# Mutations in an antibody Fv directed at a DUF2019 domain-containing protein

An aspartate in a loop between helices marked the middle of the site on the target, a DUF2019 domain-containing protein from Bacteroidota.

Target sequence: MTKITDTAIALSKFEEAAIKHSEATQQGDYKMANSAYAILRKIYAFLKEQSDIQMLSQFLDHPSTGVRLWAATYLLPVSESEGLKVLRQITKEPGIHSLTAKTTVDEWLKGALKL

Starting Fv: VH: QVQLQESGPGLVAPSQSLSITCTVSGFSLAFFGVNWVRQPPGKGLEWLGMIWVSGLTNYNSALKSRLSISKDNSKSQVFLKMNSLHTDDTARYYCARHERFGLKYWGQGTTVTVSS VL: DIVLTQSPASLSASVGETVTITCRASGNIYDKLAWYQQKQGKSPQLLVYYADDLADGVPSRFSGSGSGTQYSLKINSLQPDDFGSYYCQHYSDTSTFGGGTKLEIK

All structures and outcomes were computed from models of the interface, not measured. Residues were numbered sequentially along each chain.

## Mutant 1

Asparagine was put in place of heavy-chain Phe101, arginine in place of light-chain Lys32 and serine in place of light-chain Asp52. The phenylalanine had rested on target Leu60 and Val86, while the lysine and aspartate had formed salt bridges with target Glu93 and Lys85, respectively. In terms of predicted binding, these mutations made the binder far inferior to the starting sequence, which remained the parent. No reliable pose emerged, leaving the cause unresolved.

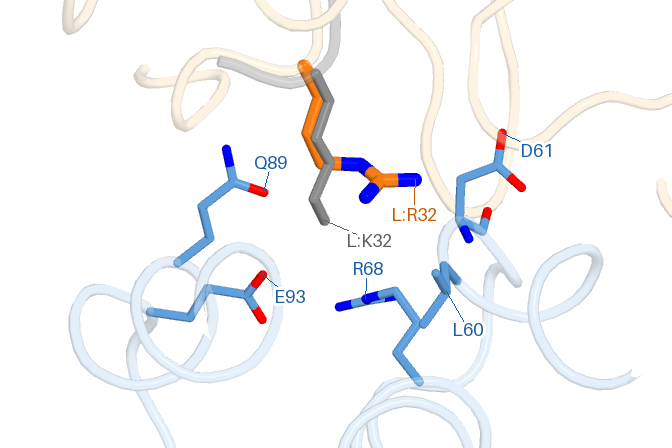
Arginine (orange) in place of light-chain Lys32 (gray), with target Asp61, Arg68 and Glu93 (blue). The close-ups each come from a single predicted structure, whose polar contacts are dashed; some don't hold up in repeat predictions, and the text doesn't count them.

## Mutant 2

This mutant carried isoleucine in place of heavy-chain Lys104, which had no stable target contact, and glycine in place of light-chain Ser92, which grazed target Pro63. According to the model, the pair likely enhanced binding, and the mutant became the parent sequence. Neither position changed its contacts, so these did not explain the gain.

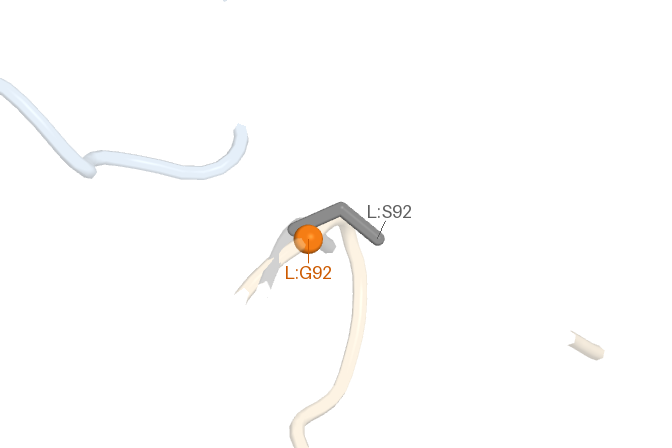
Glycine in place of light-chain Ser92.

## Mutant 3

Tyrosine was tested in place of heavy-chain Phe32, which lay against target Met55. With this mutation, engagement with the target was predicted to be roughly preserved, and the parent sequence was kept. The tyrosine brushed target Met55 and Gln58, its hydroxyl apparently adding little.

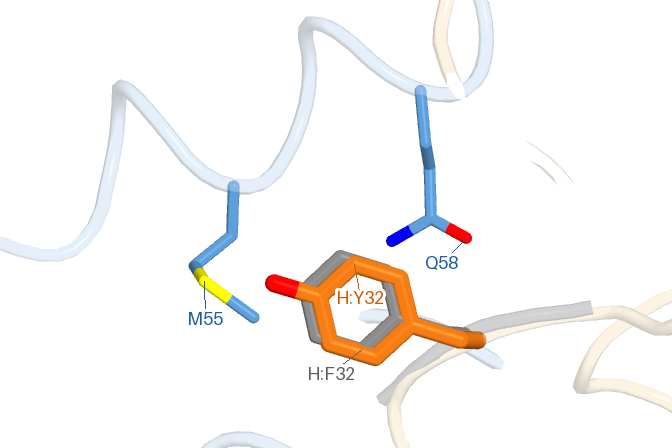
Tyrosine in place of heavy-chain Phe32, with target Met55 and Gln58.

## Mutant 4

Lysine was introduced in place of heavy-chain Phe101, the CDR-H3 residue contacting target Leu60 and Val86. For modelled binding, this left the binder far inferior to the parent sequence. The lysine found no lasting partner, and although heavy-chain Arg100 reached target Leu60, heavy-chain Phe32 and Leu56 lost their packing. A charged side chain probably suited this hydrophobic patch poorly.

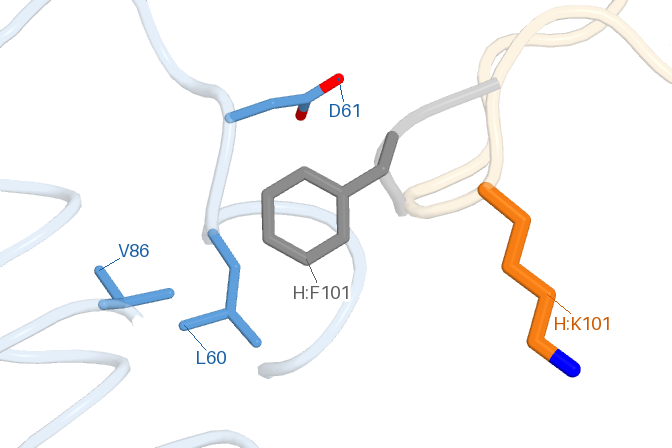
Lysine in place of heavy-chain Phe101, with target Leu60, Asp61 and Val86.

## Mutant 5

The heavy chain received asparagine in place of Phe32 and leucine in place of Trp52, and the light chain serine in place of Gly92. The phenylalanine had touched target Met55, the tryptophan had spanned target Glu15, Phe59, His62 and Pro63, and the glycine had skimmed that proline. The model indicated that binding was likely much diminished. The complex could not be placed with confidence. Losing the broad indole ring was a plausible cause, though not tested alone.

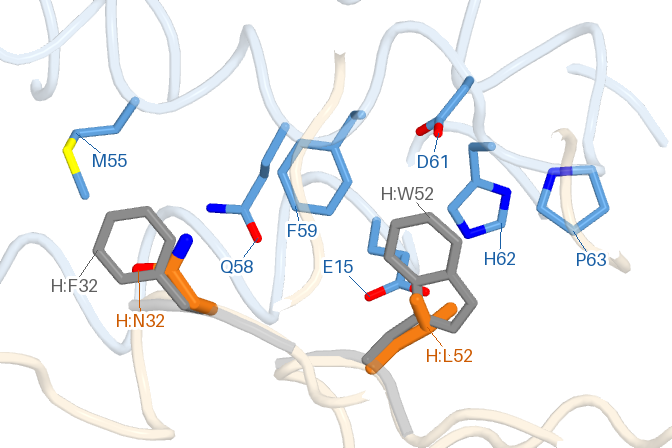
Leucine and asparagine in place of heavy-chain Trp52 and Phe32, with target Met55, Phe59, His62 and Pro63.

## Mutant 6

Leucine in place of heavy-chain Trp52 was combined with methionine in place of heavy-chain Leu56 and leucine in place of light-chain Tyr30. Both original heavy-chain residues had contacted target Glu15, and the tyrosine had covered target Lys92, Glu93 and Pro94. With these mutations, engagement was expected to be severely impaired. Again no dependable pose resulted, perhaps because leucine could not cover the surfaces that the aromatic rings had.

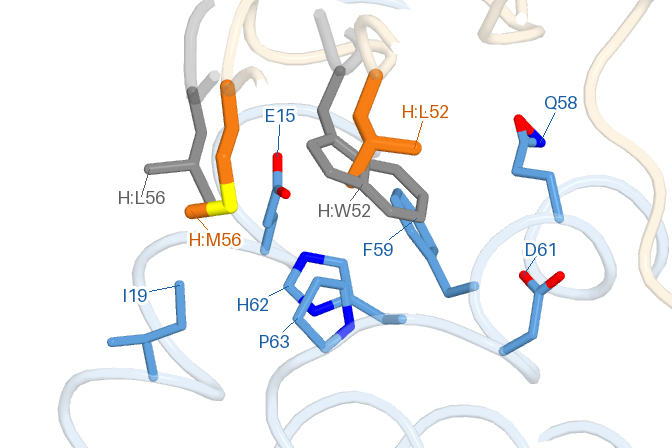
Leucine and methionine in place of heavy-chain Trp52 and Leu56, with target Glu15, Phe59, His62 and Pro63.

## Mutant 7

Arginine and tyrosine were put in place of heavy-chain Phe31 and Phe32, and arginine in place of light-chain Lys32. The phenylalanines had together covered target Thr7, Ala8, Leu11 and Met55, and the lysine had paired with target Glu93. In terms of computed binding, the mutant was superior to the parent sequence and replaced it.

Heavy-chain Arg31 kept the backbone hydrogen bond to target Gln58 and the packing except on Leu11. Light-chain Arg32 retained the salt bridge and reached target Gln89, while heavy-chain His98 gained a hydrogen bond to the target Gln58 backbone. Some packing on target Glu15 was lost. Since the tyrosine alone had been neutral, one or both arginines probably contributed.

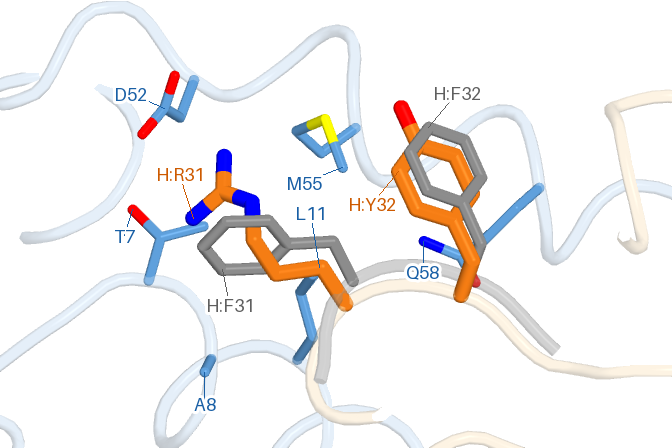
Arginine and tyrosine in place of heavy-chain Phe31 and Phe32, with target Thr7, Ala8, Met55 and Gln58.

## Mutant 8

Alanine was tested in place of light-chain Ser95, a CDR-L3 residue without persistent target contact. From what the model showed, this likely had no appreciable effect on binding, and the parent sequence stood. The alanine likewise engaged nothing, which probably accounted for the result.

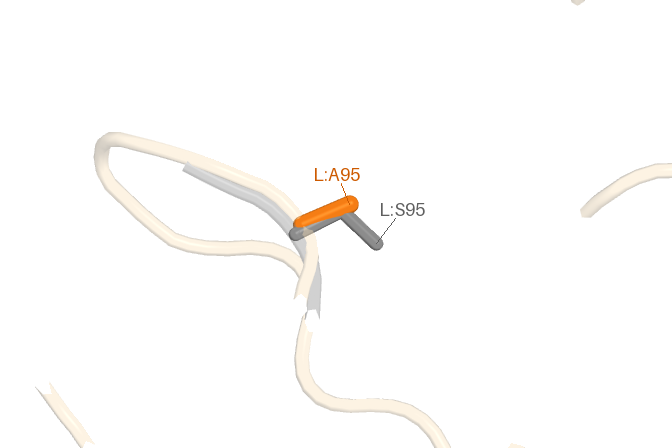
Alanine in place of light-chain Ser95.

## Mutant 9

Alanines were introduced in place of heavy-chain Leu103 and light-chain Ser95, neither of which steadily touched the target. When the binder took on both, its predicted engagement was enhanced, and both were carried forward. Neither alanine formed a stable contact, but heavy-chain Ser54 regained packing on target Glu15 and heavy-chain His98 lost its bond to target Gln58. Because the light-chain mutation alone had been neutral, heavy-chain Ala103 was the likelier contributor, possibly through the shape of CDR-H3.

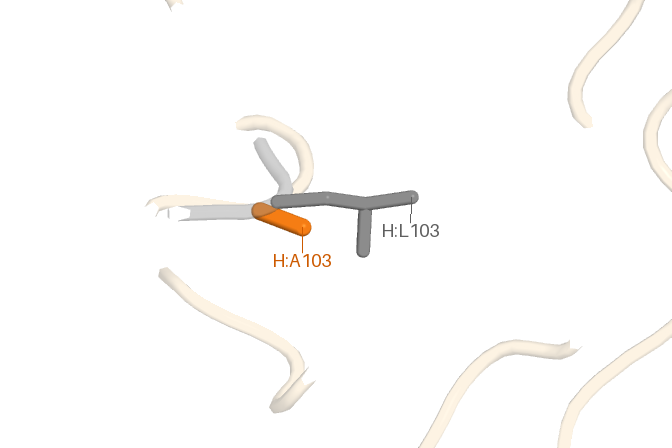
Alanine in place of heavy-chain Leu103.

## Mutant 10

This mutant had valine in place of heavy-chain Ser54 and serine in place of light-chain Arg32. The original serine had hydrogen-bonded to target Glu15, and the arginine, in this parent, to the backbone of target Asp61. For predicted binding, the pair made the binder far inferior to the parent sequence. No pose was convincing. Removing the hydroxyl and guanidinium donors may have been costly, but their effects could not be separated.

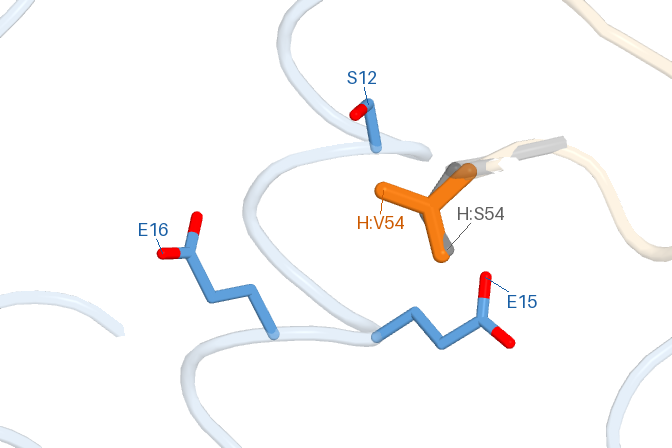
Valine in place of heavy-chain Ser54, with target Ser12, Glu15 and Glu16.

## Mutant 11

Arginine was put in place of heavy-chain Gly102, whose backbone hydrogen-bonded to target Asp61, and leucine in place of light-chain Tyr50, which lay on target Lys85 and Val86. According to the model, binding likely changed little, and neither mutation was kept. The arginine added a salt bridge to target Asp61, and the leucine met target Lys85 and Gln89. Contacts lost at target Leu11 and Glu15 may have offset the gains.

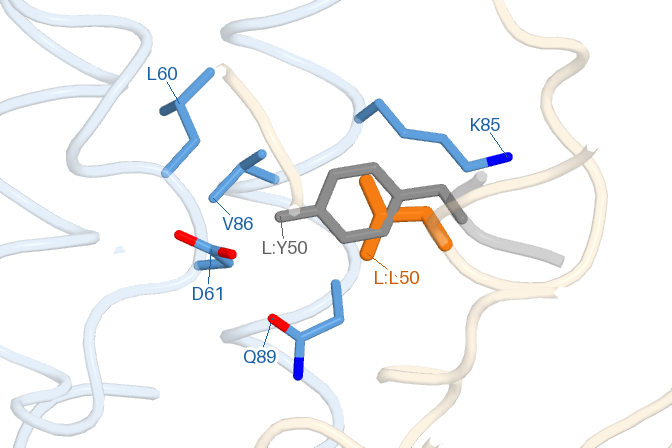
Leucine in place of light-chain Tyr50, with target Lys85, Val86 and Gln89.

## Mutant 12

Glycine and leucine were introduced in place of heavy-chain Tyr32 and Val53, and glycine in place of light-chain Asp53. On the target, the tyrosine had contacted Met55, the valine Leu11 and Phe59, and the aspartate Lys85. With these mutations, engagement was expected to be about preserved, and the parent sequence was retained. Both glycines made only glancing contact, while the leucine also reached target Ser12. Either the lost packing and salt bridge were dispensable, or new contacts compensated.

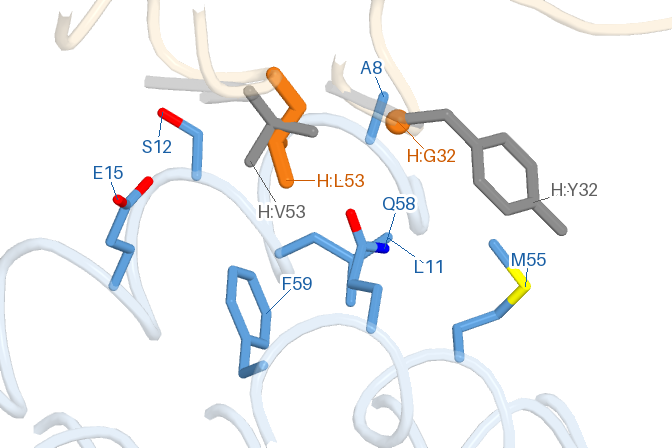
Leucine and glycine in place of heavy-chain Val53 and Tyr32, with target Leu11, Ser12, Met55 and Phe59.

## Mutant 13

Isoleucine stood in place of heavy-chain Val53, serine in place of light-chain Asp53 and arginine in place of light-chain Gly92. The valine had met target Leu11 and Phe59, the aspartate had paired with target Lys85, and the glycine had grazed target Pro63. In terms of modelled binding, the mutant was far inferior to the parent sequence.

The isoleucine added target Ser12, the serine gave up the salt bridge, and the arginine found no regular partner. Changes resembling the first two had been tolerated in mutant 12, so the bulky arginine was the main suspect, although the contacts did not show why.

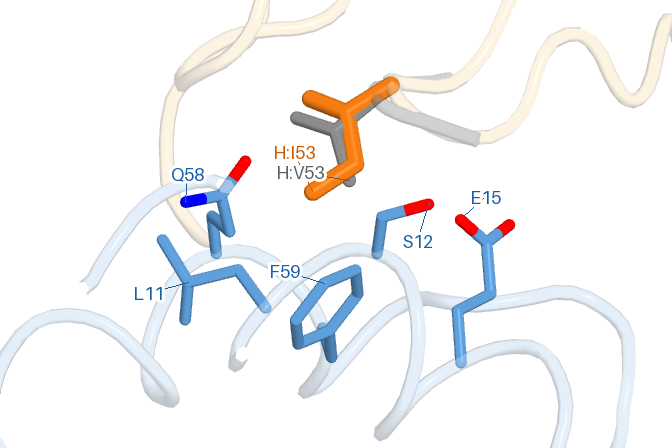
Isoleucine in place of heavy-chain Val53, with target Leu11, Ser12 and Phe59.

## Mutant 14

Glycine was tested in place of heavy-chain Phe101, which in this parent rested on target Leu60. The model indicated that this likely enhanced binding, and the mutant became the parent sequence. The glycine only brushed target Asp61, but light-chain Tyr50 now lay against target Leu60 and hydrogen-bonded to target Glu82. Removing the ring apparently made room for the tyrosine without introducing a polar side chain, as lysine and asparagine had.

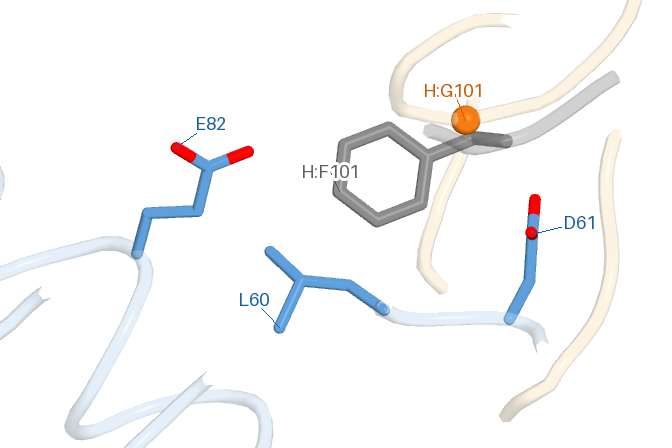
Glycine in place of heavy-chain Phe101, with target Leu60, Asp61 and Glu82.

## Mutant 15

Tyrosine was put in place of heavy-chain Ser54, which touched target Ser12 and hydrogen-bonded to target Glu15. With this mutation, engagement was predicted to be impaired. The tyrosine kept the backbone bond and added a hydrogen bond to target Glu16, but lost target Ser12 and the side-chain bond to target Glu15. As mutant 10 had suggested, a small hydroxyl-bearing residue seemed to fit better.

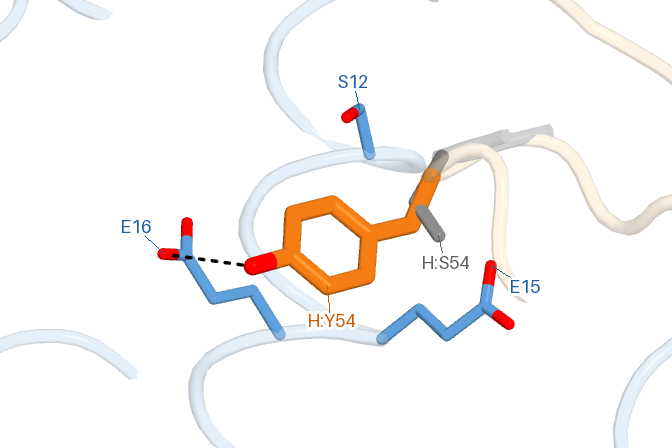
Tyrosine in place of heavy-chain Ser54, with target Ser12, Glu15 and Glu16.

## The resulting design

Mutant 14 was the best overall, with a confidently modelled interface and far better predicted binding than the start. It had acquired heavy-chain Arg31, Tyr32, Gly101, Ala103 and Ile104, and light-chain Arg32, Gly92 and Ala95.

Final Fv: VH: QVQLQESGPGLVAPSQSLSITCTVSGFSLARYGVNWVRQPPGKGLEWLGMIWVSGLTNYNSALKSRLSISKDNSKSQVFLKMNSLHTDDTARYYCARHERGGAIYWGQGTTVTVSS VL: DIVLTQSPASLSASVGETVTITCRASGNIYDRLAWYQQKQGKSPQLLVYYADDLADGVPSRFSGSGSGTQYSLKINSLQPDDFGSYYCQHYGDTATFGGGTKLEIK

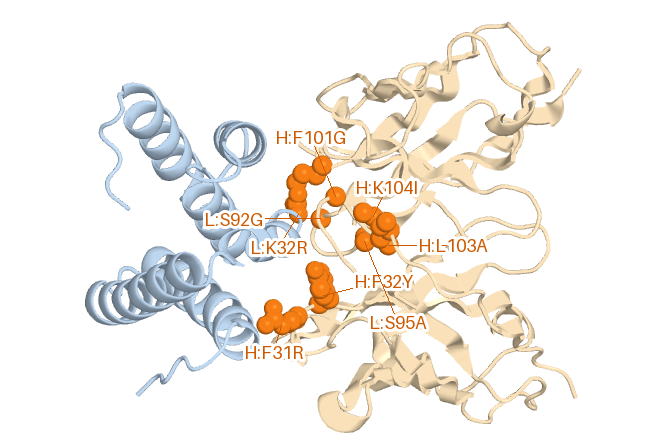
The final complex, with the target pale blue, the binder pale orange and the mutated side chains as orange spheres.

On the heavy chain, the predictions favored a broad aromatic at position 52 over target Phe59, His62 and Pro63, an aliphatic residue at 53 against target Leu11, and serine at 54 for target Glu15. Heavy-chain Arg31 packed around target Met55, while heavy-chain His98 and Arg100 supplied polar partners for target Asp61 and Glu82.

On the light chain, they favored tyrosines at 30 and 50, a long basic residue at 32, and acidic residues facing target Lys85 and Lys92, although the aspartate at 53 appeared replaceable. Small residues were preferred at heavy-chain 101 and probably 103. The predictions disfavored lysine at heavy-chain 101 and tyrosine at heavy-chain 54. Less certainly, since they appeared only in combinations, they also disfavored heavy-chain Leu52, Val54 and Asn101 and light-chain Arg92.